# Side-chain swaps in an antibody against an ACB domain protein

The starting design is an antibody Fv modelled against an ACB domain-containing protein from Metakinetoplastina.

Target sequence: MSSAQFEAATEFVRSLPKDGPVQLTDAEKLQFYALFKQATEGPVTDPQPWAVQLEKRSKWDARKAISDMSKEDAMKKYVELLVEKTANTANPWKPPQ

Starting design: VH: QVQLQQWGAGLLKPSETLSLTCAVYGGSLSDSVWSWIRQPPGKGLEWIGEIIPNGSANYNPSLKSRVTMSVDTSKNQFSLKVSSVTAADTAVYFCARLQGYLLLLDVWGKGTTVTVSS VL: QSVLTQPPSASGTPGQRVSISCSGSSSILGDNYVWWYQQLPGTAPKLLIFLNNKRPSGVPDRFSGSKSGTSASLAISGLRSEDEADYYCAAVDSSIDVMVFGTGTKVTVL

Computed backbone of the complex, before any changes:
């Protein structure tokens, strides 16, 4: 997977209309977030947030779960996940050539 | 299936230190976040804090100066101490498992009644 | 300091619908989620609703939750005698990172 395909995928996700044909669950949003951070920043280095810091903790847990993944594999997985999640919607996405 | 059993002294005099222990069965202390909650007679629930297996704790600011939580991973137990008790600390004290990523208090001990004499 | 306010009591007859409100400041209930707990007499609380409106496995669908702005609500439809209990909302006060429980509502089945 190329860096250009990853950048196109991230732009598509950022631009998703709230009322559009592609609707992501909270769990799917966390998957994209974790893959994006792993691809751009690598493994999470922040200390584990407290449980009462719900959003921070959920994000940290999602990043920690994939901390062994290479930046290149995280880019690839991000692109593949977007193809998978949009394939059966009214707005399927395909990586550019 | 995780189960919690708790114990400790139920009758204290003012200025004494409350000490309660909670044992974890059917699971590992190392796999979760753990919490203490108390309920004064006829009143609602008050969250005391959370502790993780490395011993780090986050306390309710209203109690922070008097409260210490600890873990003993070799015994699969965690504990609560409340120093300098008064009648206001009279309550049923519960230990509980806190599922961190969804903030679920999903497993509770049966409670320990603590009375601080006047 | 941080307070989630509930009515002290609510009642209904079997089969009716009972609603329990929970209100608080914007730092507690603004963009924050609500949990609900049921406490049967003489027992520990039991998780009933999480993340505003989700039920854990084993909780009947006659229990439902909702949240709008700084107010949340638990509804019990098809009220049964076993629903006679105390009900607590809970949320995090994100300004001080503290879990806060509501003042509690005693539900009586007439």
């Amino acid at each position: 997977m190329s860096s250009a395909q990853f950048e196109a995928a991230t732009e598509f996700v950022r631009s998703l209309p709230k009322d559009g044909p592609v609707q992501l669950t909270d769990a799917e949003k966390l998957q994209f977030y974790a893959l994006f951070k792993q691809a751009t920043e690598g493994p999470v280095t922040d200390p584990q947030p407290w449980a009462v810091q719900l959003e921070k903790r959920s994000k940290w847990d999602a990043r920690k779960a994939i901390s062994d993944m290479s930046k290149e594999d995280a880019m690839k997985k991000y692109v593949e996940l977007l193809v998978e999640k949009t394939a059966n919607t009214a707005n399927p996405w395909k990586p550019p050539q | 299936q995780v189960q919690l059993q708790q114990w400790g002294a139920g009758l204290l005099k003012p200025s004494e230190t409350l000490s309660l222990t909670c044992a974890v069965y059917g699971g590992s202390l190392s796999d979760s976040v753990w919490s203490w909650i108390r309920q004064p007679p006829g009143k609602g629930l008050e969250w005391i804090g959370e502790i993780i297996p490395n011993g780090s704790a986050n306390y309710n600011p209203s109690l922070k100066s008097r409260v210490t939580m600890s873990v003993d991973t070799s015994k699969n137990q965690f504990s609560l101490k409340v120093s300098s008790v008064t009648a206001a600390d009279t309550a049923v004290y519960f230990c509980a498992r806190l599922q961190g990523y969804l903030l679920l208090l999903d497993v509770w001990g049966k409670g320990t009644t603590v009375t601080v004499s006047s | 300091q941080s307070v989630l306010t509930q009515p002290p009591s609510a009642s209904g007859t079997p089969g009716q619908r009972v609603s329990i409100s929970c209100s608080g400041s914007s730092s507690i209930l603004g963009d924050n989620y609500v949990w609900w707990y049921q406490q049967l007499p003489g027992t520990a609380p039991k998780l009933l609703i999480f993340l505003n409106n989700k039920r854990p496995s084993g909780v009947p669908d006659r229990f439902s939750g909702s949240k709008s702005g700084t107010s949340a609500s638990l509804a019990i439809s098809g009220l049964r005698s076993e629903d006679e209990a105390d009900y607590y909302c809970a949320a995090v006060d994100s300004s001080i990172d503290v879990m806060v429980f509501g003042t509690g509502t005693k539900v009586t089945v007439l």

H: and L: mark heavy- and light-chain residues, while target residues have no prefix. Numbering runs sequentially along each chain rather than following an antibody scheme. All structures and binding outcomes here are computed, and none is measured.

The Fv sits over a target loop and the start of the following helix. H:E50 lies against W50 and A51 and hydrogen-bonds to the backbone of A51 and V52. H:S56 and H:N58 also meet W50, H:L98 and H:L103 cover A51, and H:W47, H:L103 and L:V92 surround V52. Further along, L:D97 hydrogen-bonds to Q53, while L:Y33 and L:W35 rest against L54 in the helix.

## Step 1

Problem: How does the starting design respond to H:G100->W in CDR-H3 together with L:Y33->F in CDR-L1?

Solution: Predicted affinity decreases sharply. Beforehand, H:G100 grazes A51 and R57, and L:Y33 contacts L54. The variant cannot be placed reliably, so its contacts are unknown. Added bulk or the lost hydroxyl could be responsible. The start remains the working design, the one each new variant is compared with.

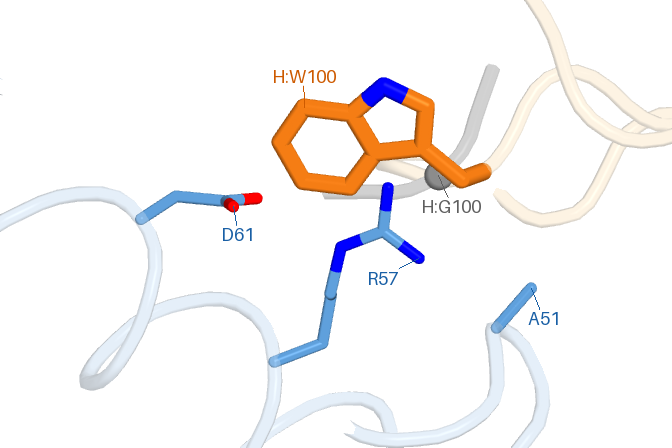
H:G100->W is shown near A51, R57 and D61, with the old side chain gray, the new one orange and target residues blue. Dashes in these pictures mark polar contacts in a single prediction; the text goes by what most predictions agree on, which may be fewer bonds.

## Step 2

Problem: What follows from combining H:V33->T in CDR-H1 with H:N58->D in CDR-H2?

Solution: The pair scores about level with the working design and is not kept. H:V33 brushes R57, whereas threonine finds no lasting partner. Aspartate, similar in shape to asparagine, still meets W50. Elsewhere L:D97 loses its hold on Q53, with no evident net cost.

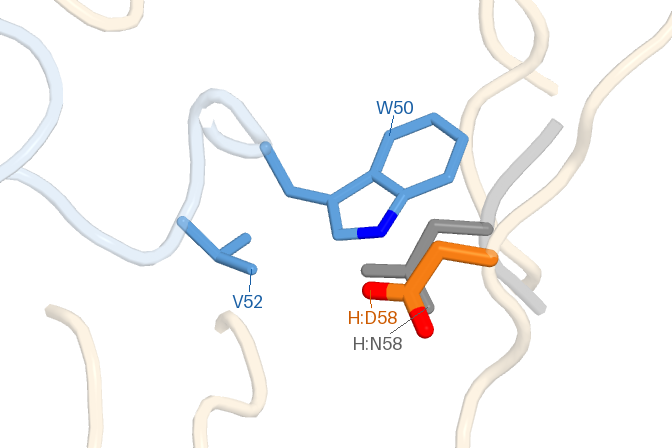
H:N58->D is shown with target W50 and V52.

## Step 3

Problem: What does H:G100->Q do by itself?

Solution: It is predicted to impair binding and is dropped. Glycine's faint contact with A51 and R57 gives way to an uncertain arrangement. Glycine needs little room and permits unusual backbone angles, and either property may matter here.

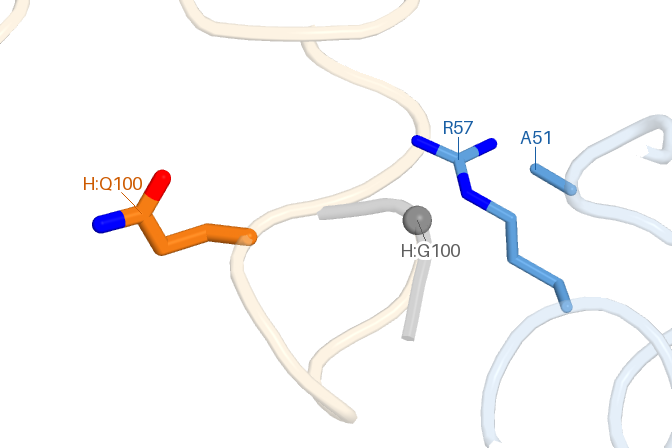
H:G100->Q is overlaid on the earlier pose, beside target A51 and R57.

## Step 4

Problem: How does L:V92->I in CDR-L3 compare with the working design?

Solution: It scores below, so valine stays. L:V92 sits against V52, but the isoleucine variant has no dependable placement. Both side chains are hydrophobic and branched, which suggests that the extra carbon is hard to accommodate.

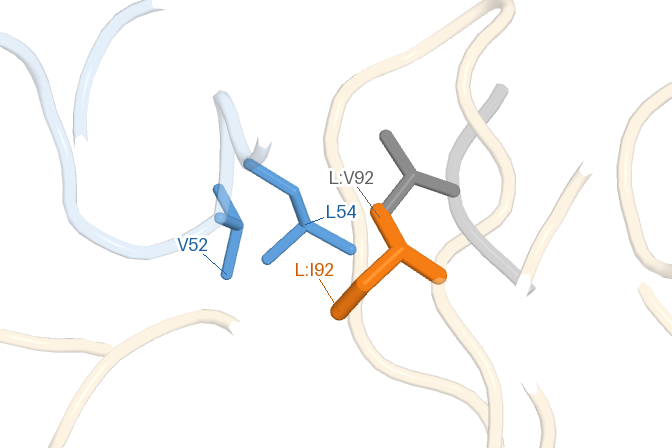
L:V92->I appears with target V52 and L54.

## Step 5

Problem: What is the effect of H:N58->R?

Solution: The calculation disfavors it, and it is set aside. Asparagine rests on W50, while arginine's position is unresolved. Since aspartate is tolerated in step 2, arginine's length or positive charge may be the difficulty.

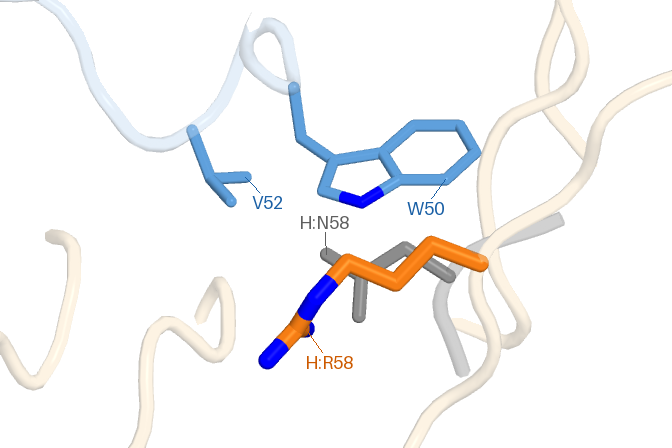
H:N58->R is drawn beside target W50 and V52.

## Step 6

Problem: Does H:L98->V in CDR-H3 change the prediction?

Solution: Predicted affinity is essentially unchanged, and leucine is retained. The shorter valine still reaches A51, and H:V33 now touches that residue too. Either aliphatic side chain seems adequate beside the alanine's small methyl group.

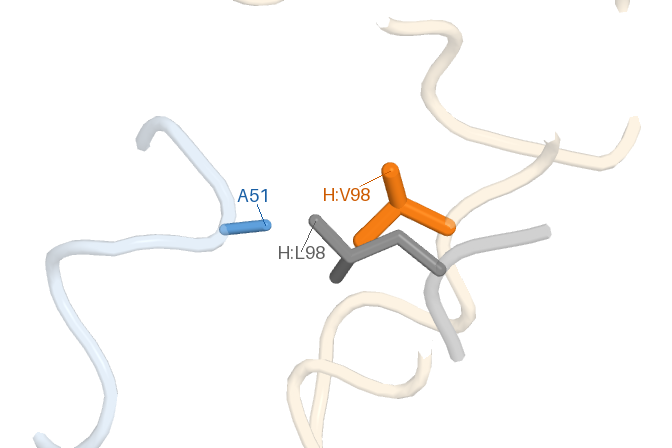
H:L98->V is shown with target A51.

## Step 7

Problem: What happens with H:E50->D in CDR-H2?

Solution: The swap is predicted to destabilize the complex severely and is rejected. Glutamate contacts W50 and A51 and hydrogen-bonds to the backbone of A51 and V52; aspartate yields no trustworthy arrangement. It keeps the charge but is one carbon shorter, so reach probably matters.

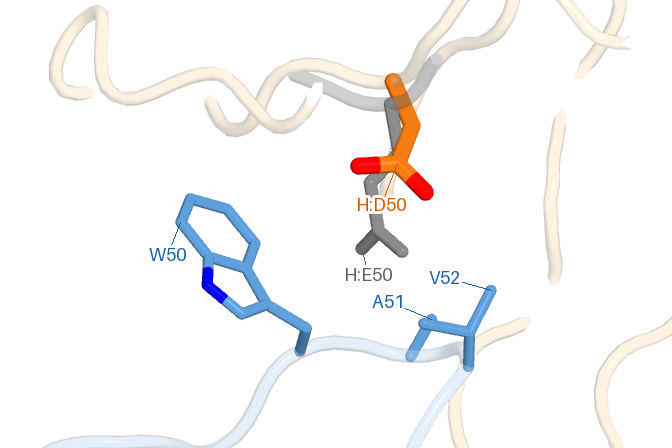
H:E50->D is laid onto the earlier pose, with target W50, A51 and V52.

## Step 8

Problem: How does H:E50->Y fare at the same position?

Solution: It scores far below the working design, which stands. Tyrosine's contacts cannot be assigned. Its bulky ring and hydroxyl are presumably a poor substitute for a carboxylate, which can accept hydrogen bonds from neighbouring backbone amides.

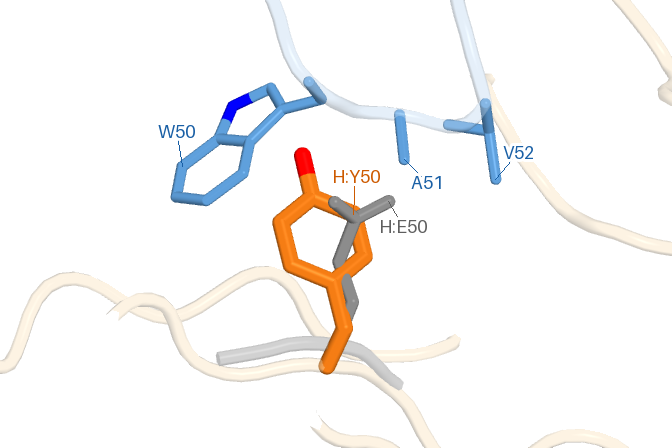
H:E50->Y is superimposed on the earlier pose, near target W50, A51 and V52.

## Step 9

Problem: What comes of pairing H:V33->Y with H:L103->R in CDR-H3?

Solution: Predicted affinity decreases, and neither swap is kept. H:V33 originally skims R57 and H:L103 covers A51 and V52, but the variant's placement is uncertain. A charge on that nonpolar patch could be costly, as could a large ring in CDR-H1, and this step cannot separate them.

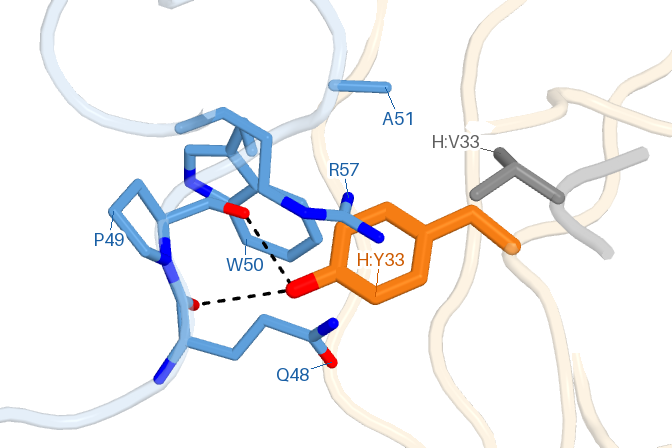
H:V33->Y appears with target Q48, P49, W50, A51 and R57.

## Step 10

Problem: What does the calculation make of H:E50->R?

Solution: It is strongly disfavored, so glutamate stays. No reliable geometry emerges, and arginine's side chain cannot take over as a hydrogen-bond acceptor for the A51 and V52 backbone. Together with steps 7 and 8, this suggests that both glutamate's length and its carboxylate are needed.

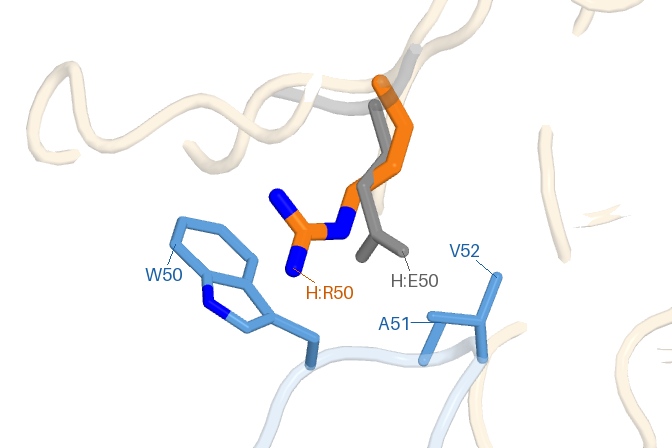
H:E50->R is placed on the earlier pose, alongside target W50, A51 and V52.

## Step 11

Problem: Where does H:G100->Y rank?

Solution: It scores below the working design and is discarded. Glycine lies at the edge of contact with A51 and R57, while tyrosine cannot be located with confidence. An aromatic ring fares poorly just as flexible glutamine does, consistent with a limit on space or backbone shape.

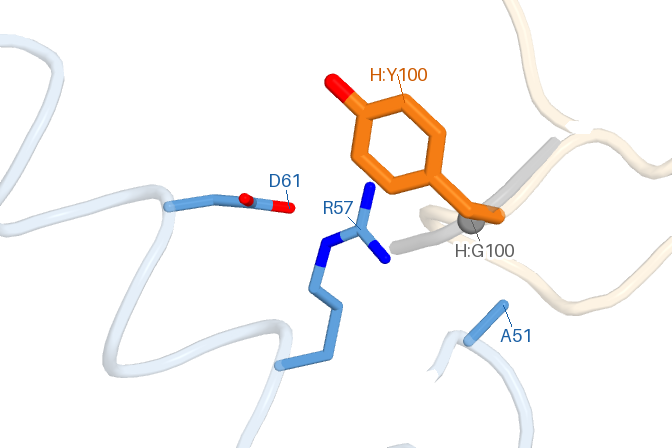
H:G100->Y is shown with target A51, R57 and D61.

## Step 12

Problem: What is the effect of H:I52->L in CDR-H2?

Solution: It is predicted to improve binding and enters the working design. Isoleucine only grazes Q48 and W50, whereas leucine settles against both. The two are the same size, so moving the branch away from the backbone probably gives a better fit to the target loop.

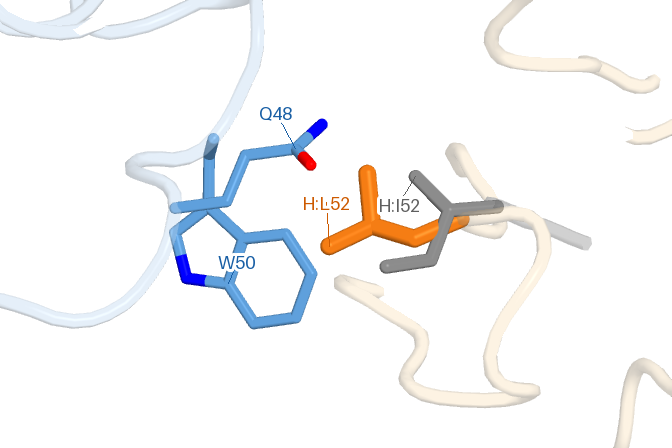
H:I52->L is drawn with target Q48 and W50.

## Step 13

Problem: How do H:G100->L and L:V92->F perform together?

Solution: They are predicted to impair binding greatly, and both are dropped. H:G100 lightly touches A51 and R57 and L:V92 meets V52, but their replacements have no credible placement. Both positions have responded poorly to larger residues, so crowding is plausible, though neither swap can be singled out.

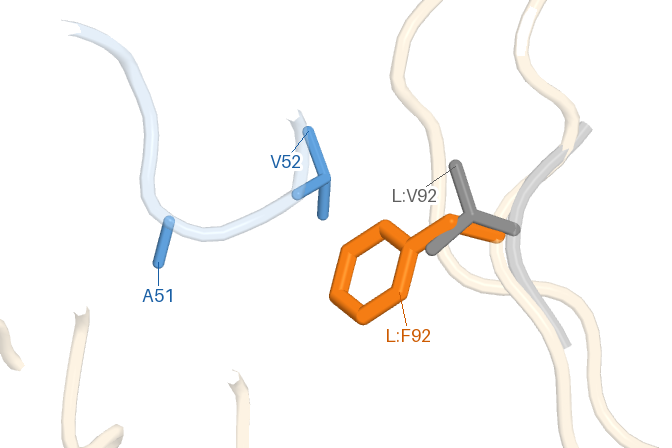
L:V92->F is overlaid on the earlier pose, with target A51 and V52.

## Step 14

Problem: What happens with H:V33->D?

Solution: Predicted affinity increases, and H:D33 joins H:L52 in the working design. Valine makes only glancing contact with Q48 and R57. Aspartate forms a salt bridge with R57 and a hydrogen bond to the A51 backbone. These polar interactions appear to outweigh the lost contact between H:S56 and W50.

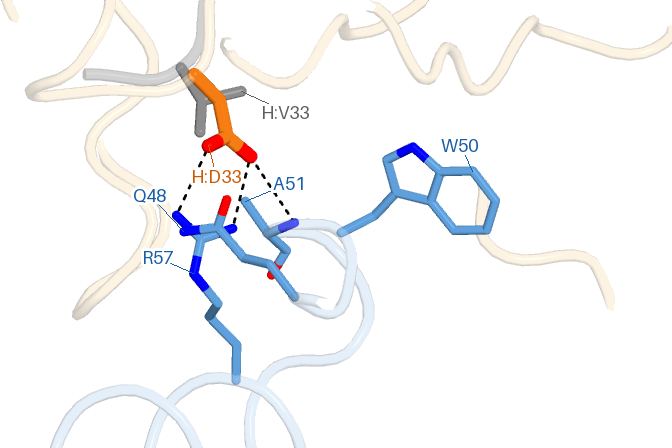
H:V33->D appears with target Q48, W50, A51 and R57.

## Step 15

Problem: How does H:L52->K compare with the working design?

Solution: It scores about the same and is not adopted. Lysine keeps leucine's contacts with Q48 and W50 and adds a hydrogen bond to the Q48 backbone, while H:S56 regains W50. However, H:D33 trades its A51 hydrogen bond for simple contact, and H:E50 shifts its packing from A51 to V52, losing its V52 backbone bond. The gains and losses may cancel.

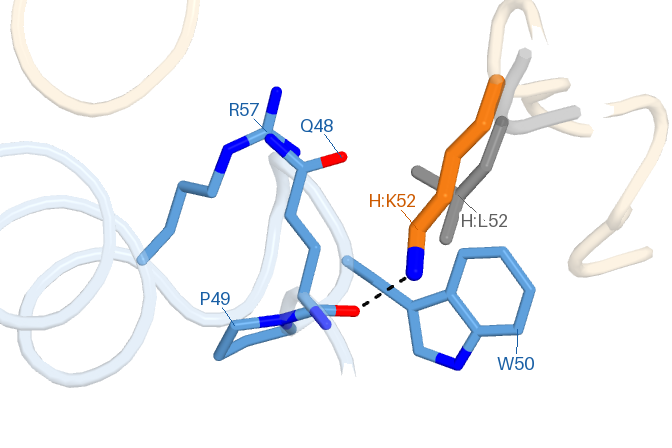
H:L52->K is shown among target Q48, P49, W50 and R57.

## Step 16

Problem: What does H:N58->I do?

Solution: Predicted affinity holds roughly steady, and asparagine stays. Isoleucine also lies against W50, so the amide seems dispensable. Elsewhere H:Y101 gains contact with L54 and S58, and L:V92 with L54, while H:L103 leaves A51 and V52 and L:Y33 leaves L54. The packing is redistributed without clear benefit.

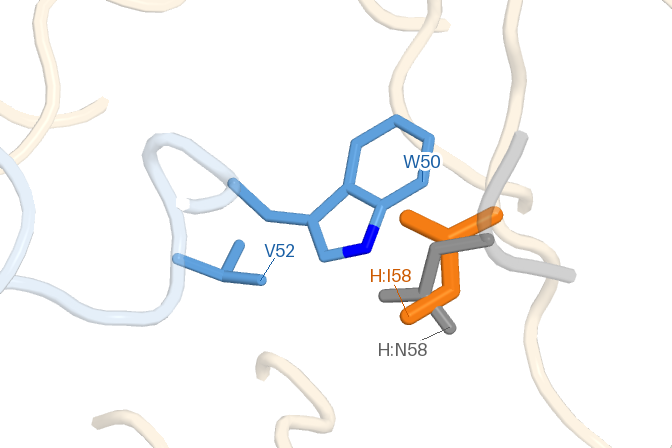
H:N58->I is drawn near target W50 and V52.

## Step 17

Problem: What results from H:L52->K combined with H:Y101->S in CDR-H3?

Solution: The pair is predicted to stabilize the complex, and both swaps are kept. Tyrosine only brushes D61 in the helix, whereas the compact serine hydrogen-bonds to it. Lysine again contacts Q48 and W50 and bonds to the Q48 backbone. H:S56 regains W50, and H:D33 loses its A51 hydrogen bond. Since lysine alone makes little difference, serine probably supplies the gain, though it may depend on lysine being present.

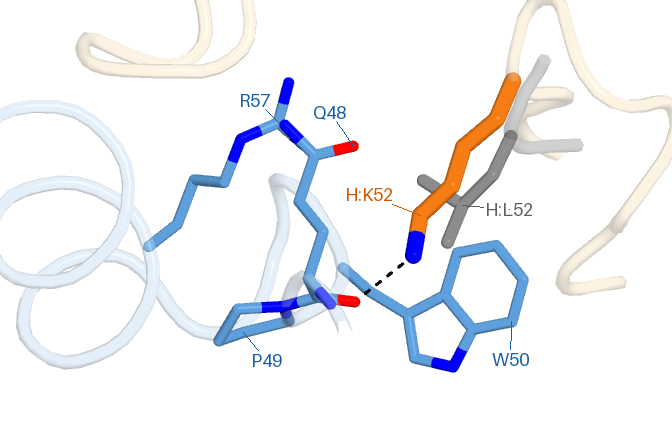
H:L52->K is pictured with target Q48, P49, W50 and R57.

## The final design

The best design overall comes from step 17 and carries H:V33->D, H:I52->K and H:Y101->S relative to the start. It scores far above the starting design, and its modelled interface is moderately confident.

Final sequence: VH: QVQLQQWGAGLLKPSETLSLTCAVYGGSLSDSDWSWIRQPPGKGLEWIGEIKPNGSANYNPSLKSRVTMSVDTSKNQFSLKVSSVTAADTAVYFCARLQGSLLLLDVWGKGTTVTVSS VL: QSVLTQPPSASGTPGQRVSISCSGSSSILGDNYVWWYQQLPGTAPKLLIFLNNKRPSGVPDRFSGSKSGTSASLAISGLRSEDEADYYCAAVDSSIDVMVFGTGTKVTVL

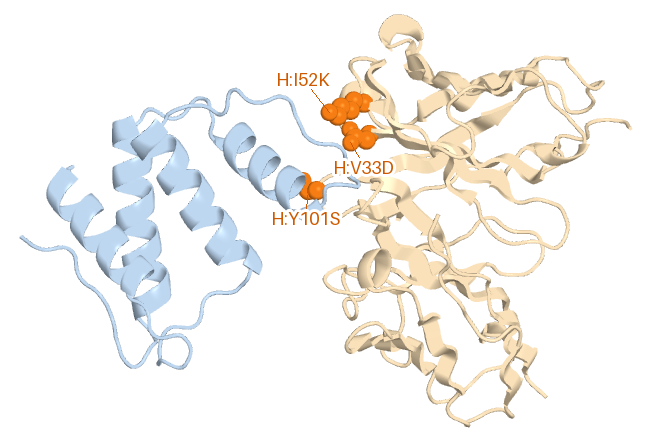
The whole final complex shows the target in pale blue, the binder in pale orange and side chains that differ from the start as orange spheres.

## What this target wants from a binder

The predictions favor a close fit around the target loop from Q48 to Q53. At its centre, glutamate at H:50 reaches the backbone of A51 and V52. Nonpolar surfaces from H:W47, H:L98, H:L103 and L:V92 cover those same residues, and the aromatic L:Y33 and L:W35 meet L54.

Around this core, they favor polar side chains with specific partners: aspartate at H:33 for R57, and serine at H:101 for D61, tested only alongside H:K52. At H:52, leucine or lysine fits against Q48 and W50. H:58 tolerates mid-sized residues of varied polarity, and H:98 accepts valine.

The calculations argue against replacing H:E50, giving H:G100 a sizeable side chain, enlarging L:V92 or putting arginine at H:58. Tyrosine at H:33 with arginine at H:103 is also disfavored, although only the pair is tested.